Student: The target is erythronate-4-phosphate dehydrogenase from Gammaproteobacteria, possibly a single domain of it, with this sequence: MKILVDENMPYARDLFSRLGEVTAVPGRPIPVAQLADADALMVRSVTKVNESLLAGKPIKFVGTATAGTDHVDEAWLKQAGIGFFRCTWL
The starting binder, a nanobody and the first reference, is: QVQLVESGGGLVQAGGSLRLSCAASRSDFRYLAMGWYRQAPGKQRELVADITIRGGTRYADSVKGRFTIARDNAKNTAYLQMNSLKPEDTAVYYCNALSLENPISELWGQGTQVTVSS

Computed backbone of the complex, before any changes:
């Protein structure tokens, strides 16, 4: 399972390494080559998560380490069958 | 909150088979990576097998070809099929889970005894 994490999320690389192969990436922009084969994406508010980012990509899970979710198109994620959650470790 | 309940342990003759089950309650099983660990008396707890959220499997070298881990998301259950059992497989077997939603918390079952007689 391949997991992309925002490089500026504290402890995220260590915490998610128990769940899969973790790559830390910039949040703006997220490298397209990394998105092409990733299963999960962990973001902060600098990343707009929507159809333009994720359509045609294998992503199945999106987590955000933020109080608000205005940067995430939750309706589109639901329609696409992508699991969305707020990370609770921070 | 999340509870893991193991079953299927017991006493078995060498060369026999057992199937362990681990049911997860009060959780969205789709977000759980599942695993089996074992601990023999006086030894450290060791990984036996795990299965990722996407179904990828990993096995300890000592059990490859004999044990199979599987998941049934509809039943919120992970299974460990143990074939060709040896006396050295005797241990308490623990179910383990990691949640994608809360990766800081590692979840453990109470353990089930497996005893393989020669």
């Amino acid at each position: 399972m391949k997991i992309l994490v925002d490089e500026n999320m504290p402890y995220a690389r260590d915490l998610f390494s128990r769940l899969g192969e973790v790559t830390a990436v910039p949040g703006r922009p997220i490298p397209v080559a990394q998105l092409a084969d990733a299963d999960a994406l962990m973001v902060r508010s600098v990343t707009k998560v929507n159809e333009s980012l994720l359509a045609g990509k294998p992503i199945k899970f999106v987590g955000t380490a933020t109080a608000g979710t205005d940067h995430v198109d939750e309706a589109w994620l639901k329609q696409a069958g992508i699991g969305f959650f707020r990370c609770t470790w921070l | 909150q999340v509870q893991l309940v193991e079953s299927g342990g017991g006493l078995v003759q060498a060369g026999g088979s057992l199937r362990l089950s681990c049911a997860a309650s009060r959780s969205d099983f789709r977000y759980l990576a599942m695993g089996w660990y074992r601990q023999a008396p006086g030894k450290q707890r060791e990984l036996v097998a795990d299965i990722t959220i996407r179904g990828g499997t990993r096995y300890a070298d000592s059990v490859k070809g004999r044990f199979t881990i599987a998941r049934d998301n509809a039943k919120n259950t992970a299974y460990l099929q143990m074939n060709s059992l040896k006396p050295e497989d005797t241990a308490v077997y623990y179910c383990n889970a990691l949640s994608l939603e809360n990766p800081i918390s590692e979840l453990w079952g109470q353990g089930t005894q497996v005893t393989v007689s020669s």
Residues are numbered sequentially along each chain. All structures and binding effects here are computed estimates, not yet tested by experiment.

Student: The first trial combines three binder mutations, Ile53Leu/Leu98Met/Asn102Asp. Residue 53 is in CDR2, the other two in CDR3. How would they change the interaction with the target?

Tutor: They are predicted to weaken it, so the reference stays. In the reference, Ile53 packs against the target's Met1 and Phe61, Leu98 against its Arg18 and Leu19, and Asn102 only grazes Thr88. The variant's modelled pose is too uncertain to show what replaces those contacts. Leu and Met are both still hydrophobic, so the contacts alone don't explain the loss, and the trial can't say which mutation causes it.

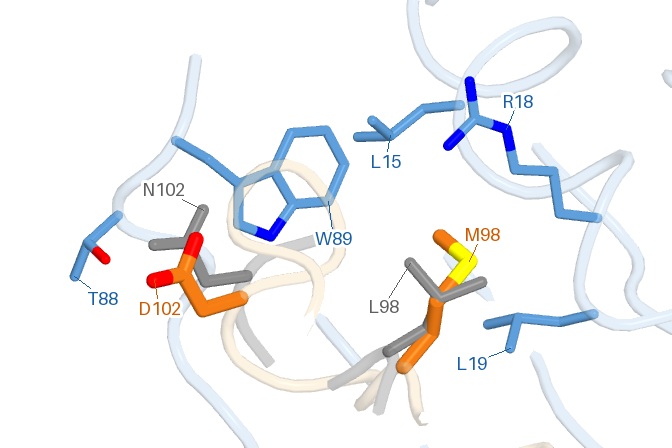
Close-up of Leu98Met and Asn102Asp, with the old side chains in gray, the new ones in orange and the target's Leu15, Arg18, Leu19, Thr88 and Trp89 in blue. Throughout, dashed lines are the polar contacts of just the one model drawn; the discussion ignores those that don't recur across predictions.

Student: Next come two CDR3 mutations, Leu100Asn/Ile104Met. Does this variant outperform the reference at binding?

Tutor: No, it is predicted to underperform. The binder's Leu100 sits among the target's Met1, Phe16, Leu19, Met42, Phe61 and Phe85, while Ile104 packs on Leu15 and Trp89. The new pose isn't dependable enough to read contacts from. A likely reason is that Asn places a polar group in a strongly hydrophobic pocket, though Ile104Met may contribute too.

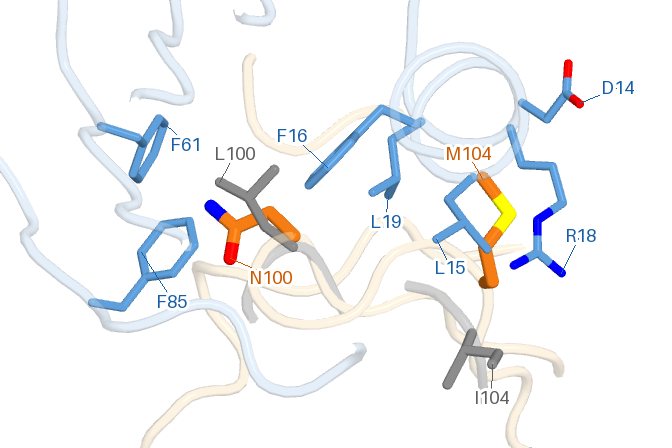
Close-up of Leu100Asn and Ile104Met, the variant laid onto the earlier design's pose, near target residues Leu15, Phe16, Leu19, Phe61 and Phe85.

Student: Now the CDR2 mutation Arg54Tyr is paired with Ile104Leu in CDR3. Is binding to the target preserved?

Tutor: No, it's reduced, according to the prediction. The binder's Arg54 packs on the target's Met1, Asp39 and Lys60 and forms a salt bridge with Asp39. Ile104 again covers Leu15 and Trp89. Tyr carries no charge, so it can't keep that salt bridge. Whether its loss drives the result is unclear, because Ile104 changes as well and the model doesn't settle on a trustworthy pose.

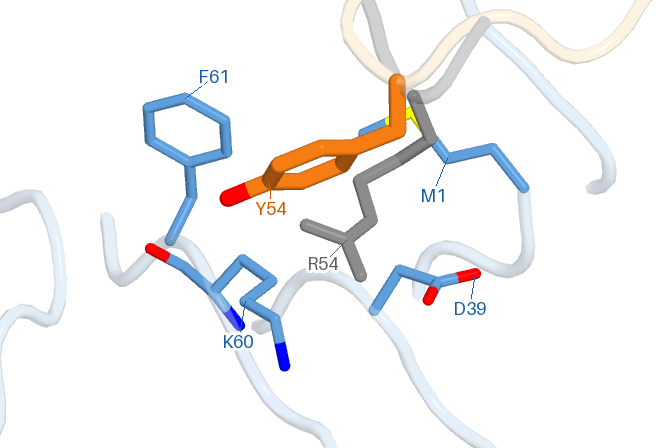
Close-up of Arg54Tyr, with the target's Met1, Asp39, Lys60 and Phe61.

Student: What about Leu100Phe/Glu101Trp, two neighbors in CDR3? How would they change the interaction?

Tutor: The model expects them to weaken it. Leu100 fills the pocket lined by the target's Met1, Phe16, Leu19, Met42, Phe61 and Phe85. Glu101 packs on Phe85, and its backbone hydrogen-bonds to Thr88. Both replacements are bulky and aromatic, so the likely problem is room rather than hydrophobicity. With the variant's placement unclear, that remains an inference about the pair.

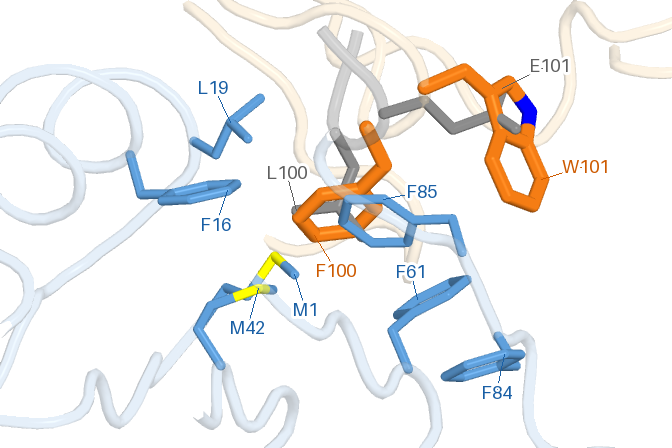
Close-up of Leu100Phe and Glu101Trp, with the target's Met1, Phe16, Leu19, Met42, Phe61, Phe84 and Phe85.

Student: Still on the starting reference, the next trial makes Leu98Arg/Pro103Val, both in CDR3. Does it outperform the reference?

Tutor: No, it underperforms in the prediction. Leu98 packs on the target's Arg18 and Leu19, and Pro103 on Leu15, Phe16 and Trp89. Arg98 would bring a positive charge toward Arg18, which is also positive, so repulsion is a plausible reason. Pro103Val could matter as well, and the modelled pose is too doubtful to separate them.

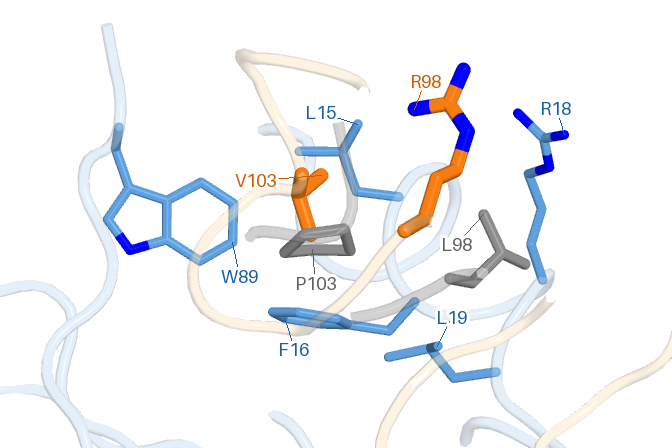
Close-up of Leu98Arg and Pro103Val, with the target's Leu15, Phe16, Arg18, Leu19 and Trp89.

Student: Position 54 in CDR2 and position 98 in CDR3 change together in Arg54Asp/Leu98Ile. Is binding preserved?

Tutor: Preserved and improved, by prediction, so this variant becomes the new reference. Arg54 gives up its salt bridge with the target's Asp39, and Asp54 even sits near that like charge. In return, its side chain hydrogen-bonds to the backbone of Met1 and still packs on that residue. Ile98 keeps Leu98's contacts with Arg18 and Leu19. Elsewhere, the binder's Ala33 now packs on Arg18 and Leu19, and Thr52 on Leu19. The added packing may outweigh the lost salt bridge, but the two mutations aren't tested apart.

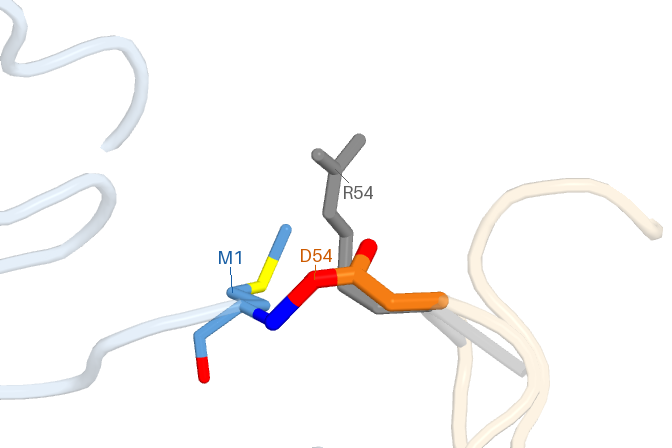
Close-up of Arg54Asp, the old binder laid onto the new pose, with the target's Met1.

Student: On this new reference, Met34Asp in CDR1 joins Glu101Ser in CDR3. How would they change the interaction?

Tutor: They are predicted to weaken it greatly, so the reference is unchanged. Met34 only grazes the target's Arg18, and Glu101 packs on Phe85. Ser is much shorter than Glu and may lose that packing. These modest contacts don't account for so large a drop, though, and the variant has no reliably modelled pose to fill the gap.

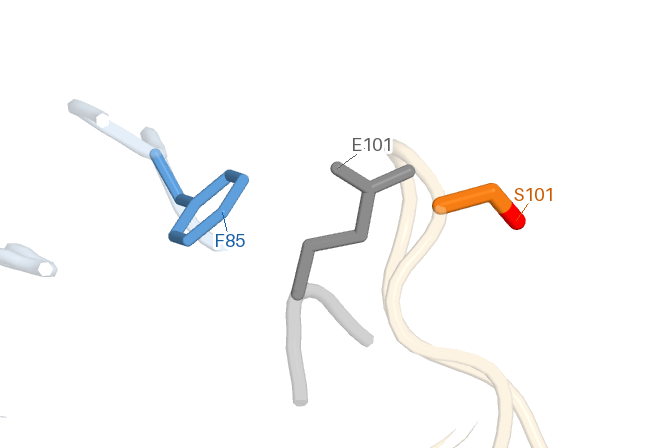
Close-up of Glu101Ser, the variant laid onto the earlier design's pose, with the target's Phe85.

Student: The next pair is Ala33Gly in CDR1 and Leu100Met in CDR3. Does this variant outperform the reference?

Tutor: Yes, it is predicted to outperform it, and it is carried forward. Ala33 packs on the target's Arg18 and Leu19, and Gly33 merely brushes them. Met100 keeps Leu100's contacts with Met1, Phe16, Met42, Phe61 and Phe85, and adds Ile3, Leu19 and Ala40. Ile104 loses its contact with Leu15. A plausible reason for the gain is that Met, long and hydrophobic, fills the pocket more fully, but Gly33 arrives in the same trial and may share the credit.

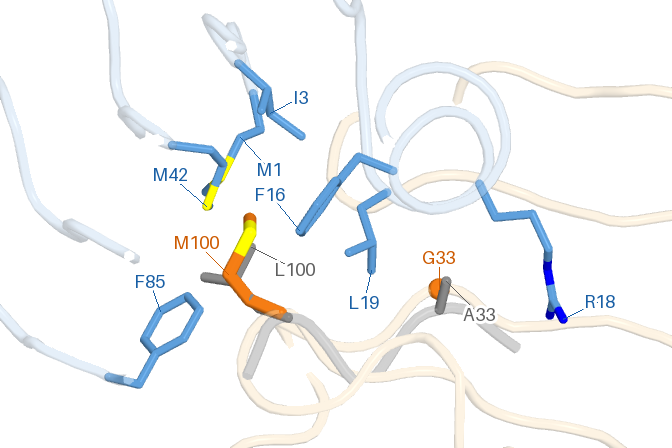
Close-up of Ala33Gly and Leu100Met, with the target's Met1, Ile3, Phe16, Arg18, Leu19, Met42 and Phe85.

Student: With Met100 and Gly33 in the reference, consider Tyr31Leu in CDR1 with Ile53Tyr in CDR2. Is binding preserved?

Tutor: No, the prediction has it sharply reduced. Tyr31 packs on the target's Met1 and Phe61. Ile53 now packs on Met1 and Leu19, and its backbone hydrogen-bonds with the backbone of Leu19. Tyr53 is much larger than Ile and may not fit there, while Leu31 gives up an aromatic ring. No firm pose emerges, so the damage can't be assigned to either.

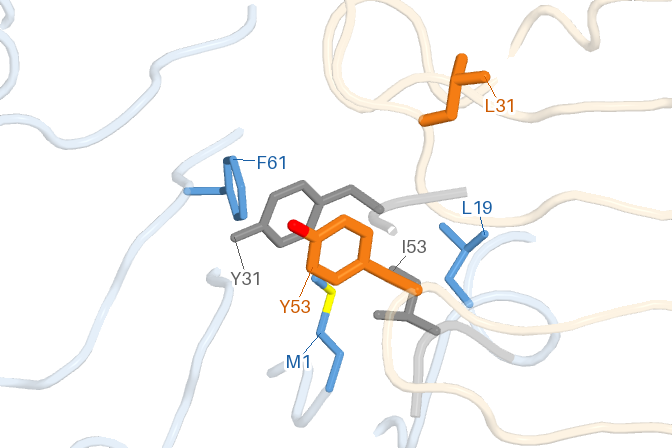
Close-up of Tyr31Leu and Ile53Tyr, with the target's Met1, Leu19 and Phe61.

Student: Two CDR1 neighbors change next, Tyr31His/Leu32Phe. How would they change the interaction?

Tutor: They would weaken it, the model predicts. Here the new contacts can be read. Tyr31 packs on the target's Met1 and Phe61, but His31 loses both and only touches Leu19 lightly. Phe32 makes the same light contact with Leu19 that Leu32 does. The smaller, more polar His probably gives up useful packing. The contacts point to position 31, although the trial doesn't isolate it.

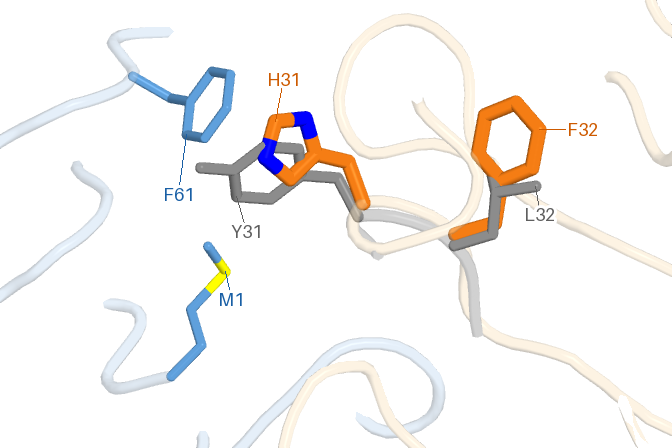
Close-up of Tyr31His and Leu32Phe, with the target's Met1 and Phe61.

Student: Gly33Ile in CDR1 is now combined with Ile53Thr in CDR2. Does the variant outperform the reference?

Tutor: No, it is predicted to underperform by a wide margin. Gly33 lies lightly against the target's Arg18 and Leu19, while Ile53 packs on Met1 and Leu19 and shares a backbone hydrogen bond with Leu19. Ile33 adds bulk where the reference has no side chain at all, so crowding is a reasonable suspicion. Thr53 is also smaller and more polar than Ile, and the uncertain pose doesn't tell us which change costs more.

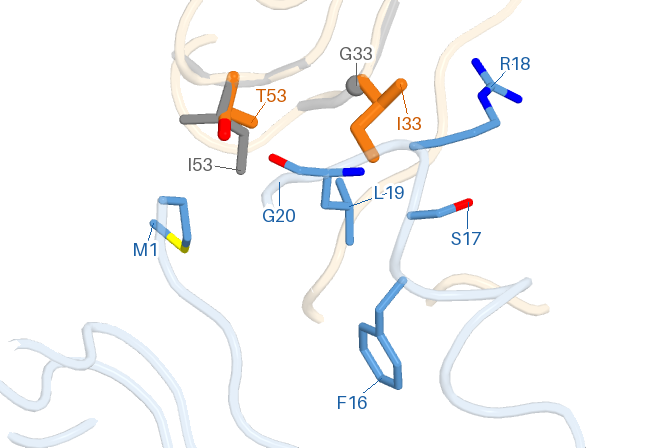
Close-up of Gly33Ile and Ile53Thr, the variant laid onto the earlier design's pose, with the target's Met1, Phe16, Ser17, Arg18, Leu19 and Gly20.

Student: What if Thr52Phe in CDR2 and Ile104Gln in CDR3 are introduced together? Is binding preserved?

Tutor: No, it's strongly reduced in the prediction. Thr52 packs on the target's Arg18, Leu19 and Gly20, and Ile104 on Trp89. Phe52 is far bulkier than Thr and may not fit so close to the target. Gln104 replaces a hydrophobic side chain with a polar one, and either change could be responsible. The model gives no clear view of the rearranged interface.

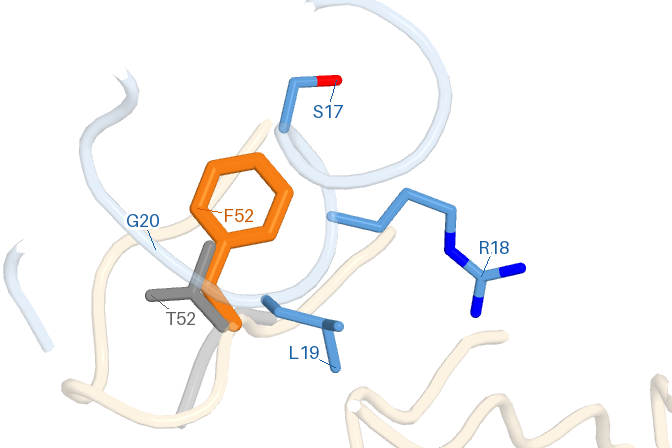
Close-up of Thr52Phe, the variant laid onto the earlier design's pose, with the target's Ser17, Arg18, Leu19 and Gly20.

Student: In CDR3, the next trial makes Ser99Tyr/Met100Trp. How would that change the interaction?

Tutor: It is predicted to weaken it severely. Ser99 only skims the target's Leu19, but Met100 lies against Met1, Ile3, Phe16, Leu19, Ala40, Met42, Phe61 and Phe85. Trp100 is hydrophobic but large and rigid, so it may be too big for this pocket, as Phe100 may be. Tyr99 adds bulk next door, and without a settled pose the two effects stay entangled.

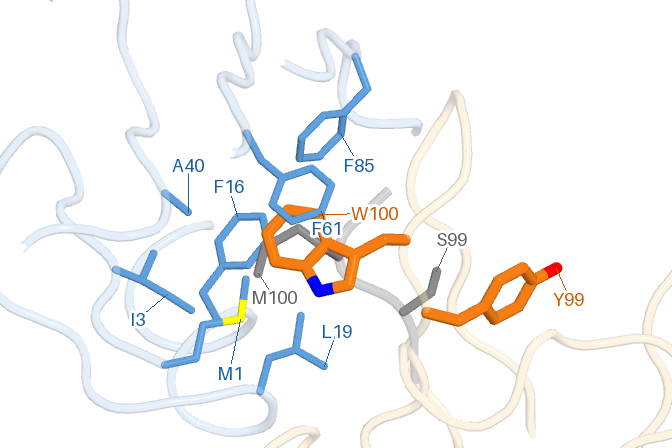
Close-up of Ser99Tyr and Met100Trp, with the target's Met1, Ile3, Phe16, Leu19, Ala40, Phe61 and Phe85.

Student: Three CDR3 mutations follow, Ile98Leu/Ile104Ala/Ser105Arg. Does this variant outperform the reference?

Tutor: Yes, it outperforms it in the prediction and becomes the reference. Leu98 keeps Ile98's contacts with the target's Arg18 and Leu19 and adds Leu15. Ala104, though smaller, still packs on Trp89. Residue 105 has no steady target contact as Ser or as Arg. Glu101 gains Phe61 and Pro103 gains Phe85, while Asp50 loses a salt bridge with Arg18 and Met100 loses Ile3 and Met42. The extra packing by Leu98 may help, but gains and losses are mixed and no single mutation earns the credit.

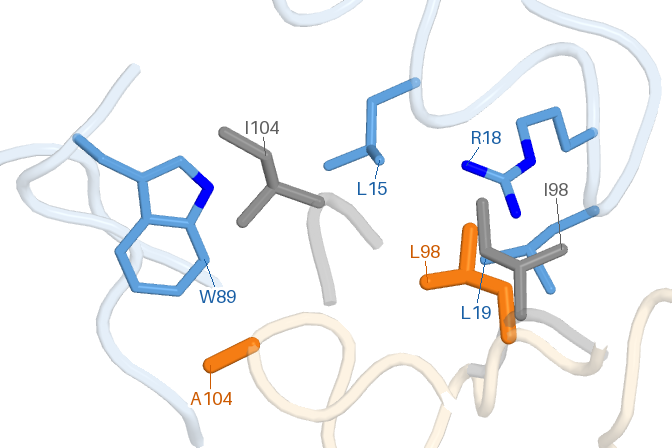
Close-up of Ile98Leu and Ile104Ala, with the target's Leu15, Arg18, Leu19 and Trp89.

Student: On that reference, Met100Leu and Pro103Val are made together in CDR3. Is binding preserved?

Tutor: No, it is predicted to be greatly reduced. Met100 packs on the target's Met1, Phe16, Leu19, Ala40, Phe61 and Phe85. Leu100 keeps Phe16, Leu19 and Phe61 and picks up Met42, but loses the rest. Val103 holds Phe16 and gains Leu15 and Trp89, yet drops Phe85. Glu101 also loses Phe61, and the binder's Arg58 ends up near the like-charged Arg18. The shorter Leu probably fills the pocket less well, though Val103 may share the blame.

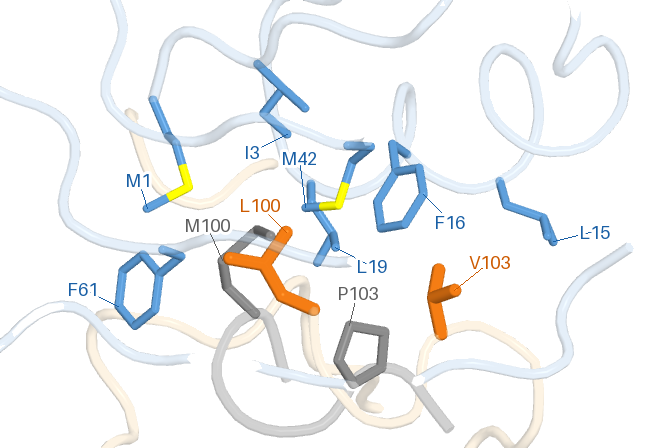
Close-up of Met100Leu and Pro103Val, with the target's Met1, Ile3, Leu15, Phe16, Leu19, Met42 and Phe61.

Student: Consider Asp54Asn in CDR2 with Ser99Asn/Glu101Gln in CDR3. How would these change the interaction?

Tutor: They likely wouldn't change it, according to the model, and the reference stays. Asp54 packs on the target's Met1 and hydrogen-bonds to its backbone, whereas Asn54 only lightly touches Met1, Leu19 and Gly20. Asn99 loses Ser99's slight contact with Leu19. Gln101 still packs on Phe61, as Glu101 does. Two negative charges disappear at little predicted cost, so neither seems essential, unless opposing effects cancel.

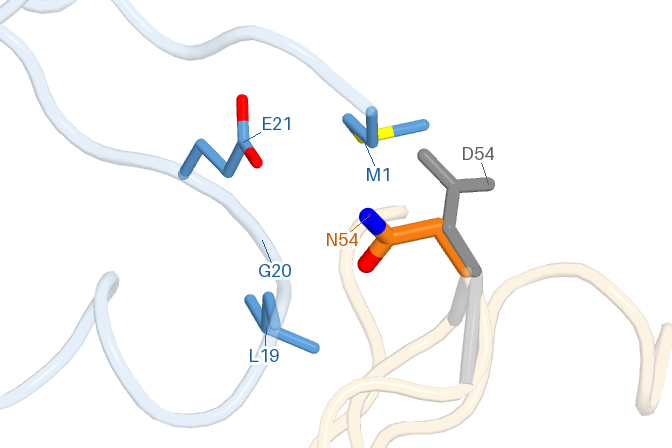
Close-up of Asp54Asn, with the target's Met1, Leu19, Gly20 and Glu21.

Student: Thr52Asn in CDR2 is now tried with Leu98Tyr in CDR3. Does this variant outperform the reference?

Tutor: No, the prediction has it underperforming badly. Thr52 packs on the target's Arg18, Leu19 and Gly20, and Leu98 on Leu15, Arg18 and Leu19. Both positions therefore press on the same stretch of target. Tyr98 is much bulkier than Leu and may not fit, but Asn52 could also be harmful. The pose is too unsure to divide the loss.

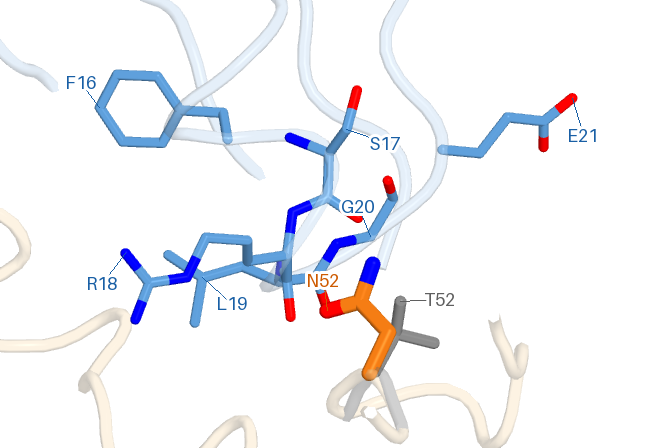
Close-up of Thr52Asn, the variant laid onto the earlier design's pose, with the target's Phe16, Ser17, Arg18, Leu19, Gly20 and Glu21.

Student: And Ile53Phe in CDR2 with Leu98Gly in CDR3? Is binding preserved?

Tutor: No, it's predicted to be far weaker. Ile53 packs on the target's Met1 and Leu19 and has the backbone hydrogen bond with Leu19, while Leu98 covers Leu15, Arg18 and Leu19. Gly98 has no side chain to provide that cover, a likely reason for much of the loss. Phe53 is larger than Ile and may add to it, but the variant's contacts can't be read with confidence.

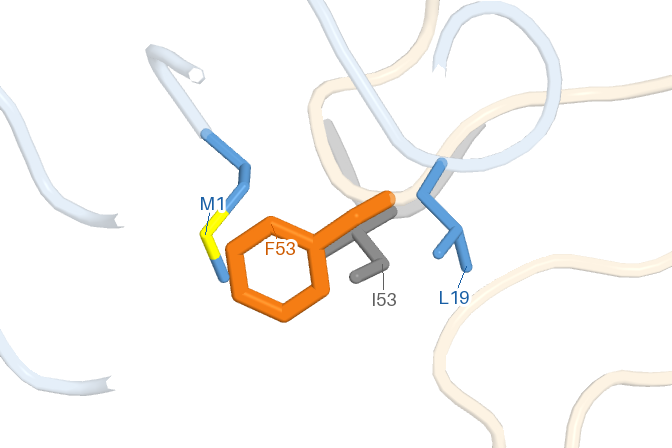
Close-up of Ile53Phe, the variant laid onto the earlier design's pose, with the target's Met1 and Leu19.

Student: Which design stands as the overall best, and how does it differ from the start?

Tutor: It is the one carrying Leu98, Ala104 and Arg105, predicted to bind far better than the start, with moderate confidence in its modelled interface. Its net changes are Ala33Gly, Arg54Asp, Leu100Met, Ile104Ala and Ser105Arg. Position 98 goes from Leu to Ile and back to Leu. The sequence is: QVQLVESGGGLVQAGGSLRLSCAASRSDFRYLGMGWYRQAPGKQRELVADITIDGGTRYADSVKGRFTIARDNAKNTAYLQMNSLKPEDTAVYYCNALSMENPARELWGQGTQVTVSS

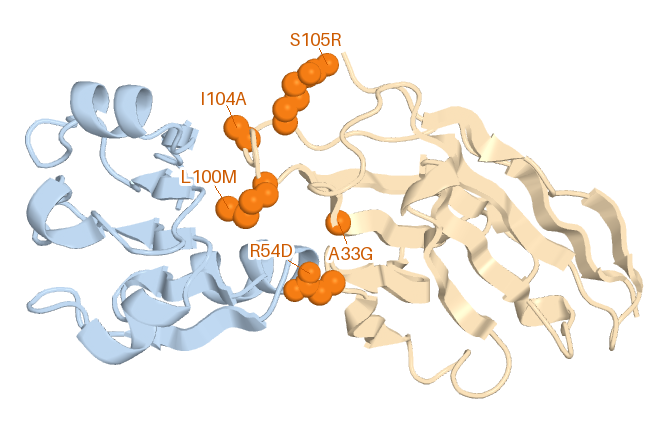
The whole final complex, target in pale blue and binder in pale orange, with the side chains that differ from the start as orange spheres.

Student: So what does this target want from a binder?

Tutor: The predictions favor a hydrophobic CDR3 centered on residue 100, which enters a pocket formed by the target's Met1, Phe16, Leu19, Ala40, Phe61 and Phe85. Met looks best there. Leu is workable but seemingly weaker, and polar Asn or bulky Phe and Trp are best avoided. Position 98 favors a mid-sized aliphatic side chain, Leu or Ile, against Leu15, Arg18 and Leu19. Variants with Met, Arg, Tyr or Gly there all do worse, though always alongside another mutation.

In CDR2, keep Ile53, since Leu, Tyr, Thr and Phe all appear in losing combinations, and keep Thr52, since Phe and Asn do too. Position 54 tolerates Asp or Asn, so its charge seems optional. In CDR1, Tyr31 is worth keeping for its packing on Met1 and Phe61, and residue 33 should stay small.

Pro103 is the safer choice, because both trials with Val lose. Ala is accepted at 104 beside Trp89, while Met, Leu and Gln occur only in weaker variants. Glu or Gln suits position 101 better than Ser or Trp. Arg18 also offers a polar handle, where the final model shows a hydrogen bond from Asn96 and a salt bridge from Glu106, neither tested by mutation. Most of these mutations travel in groups, so single changes would be the clearest next check.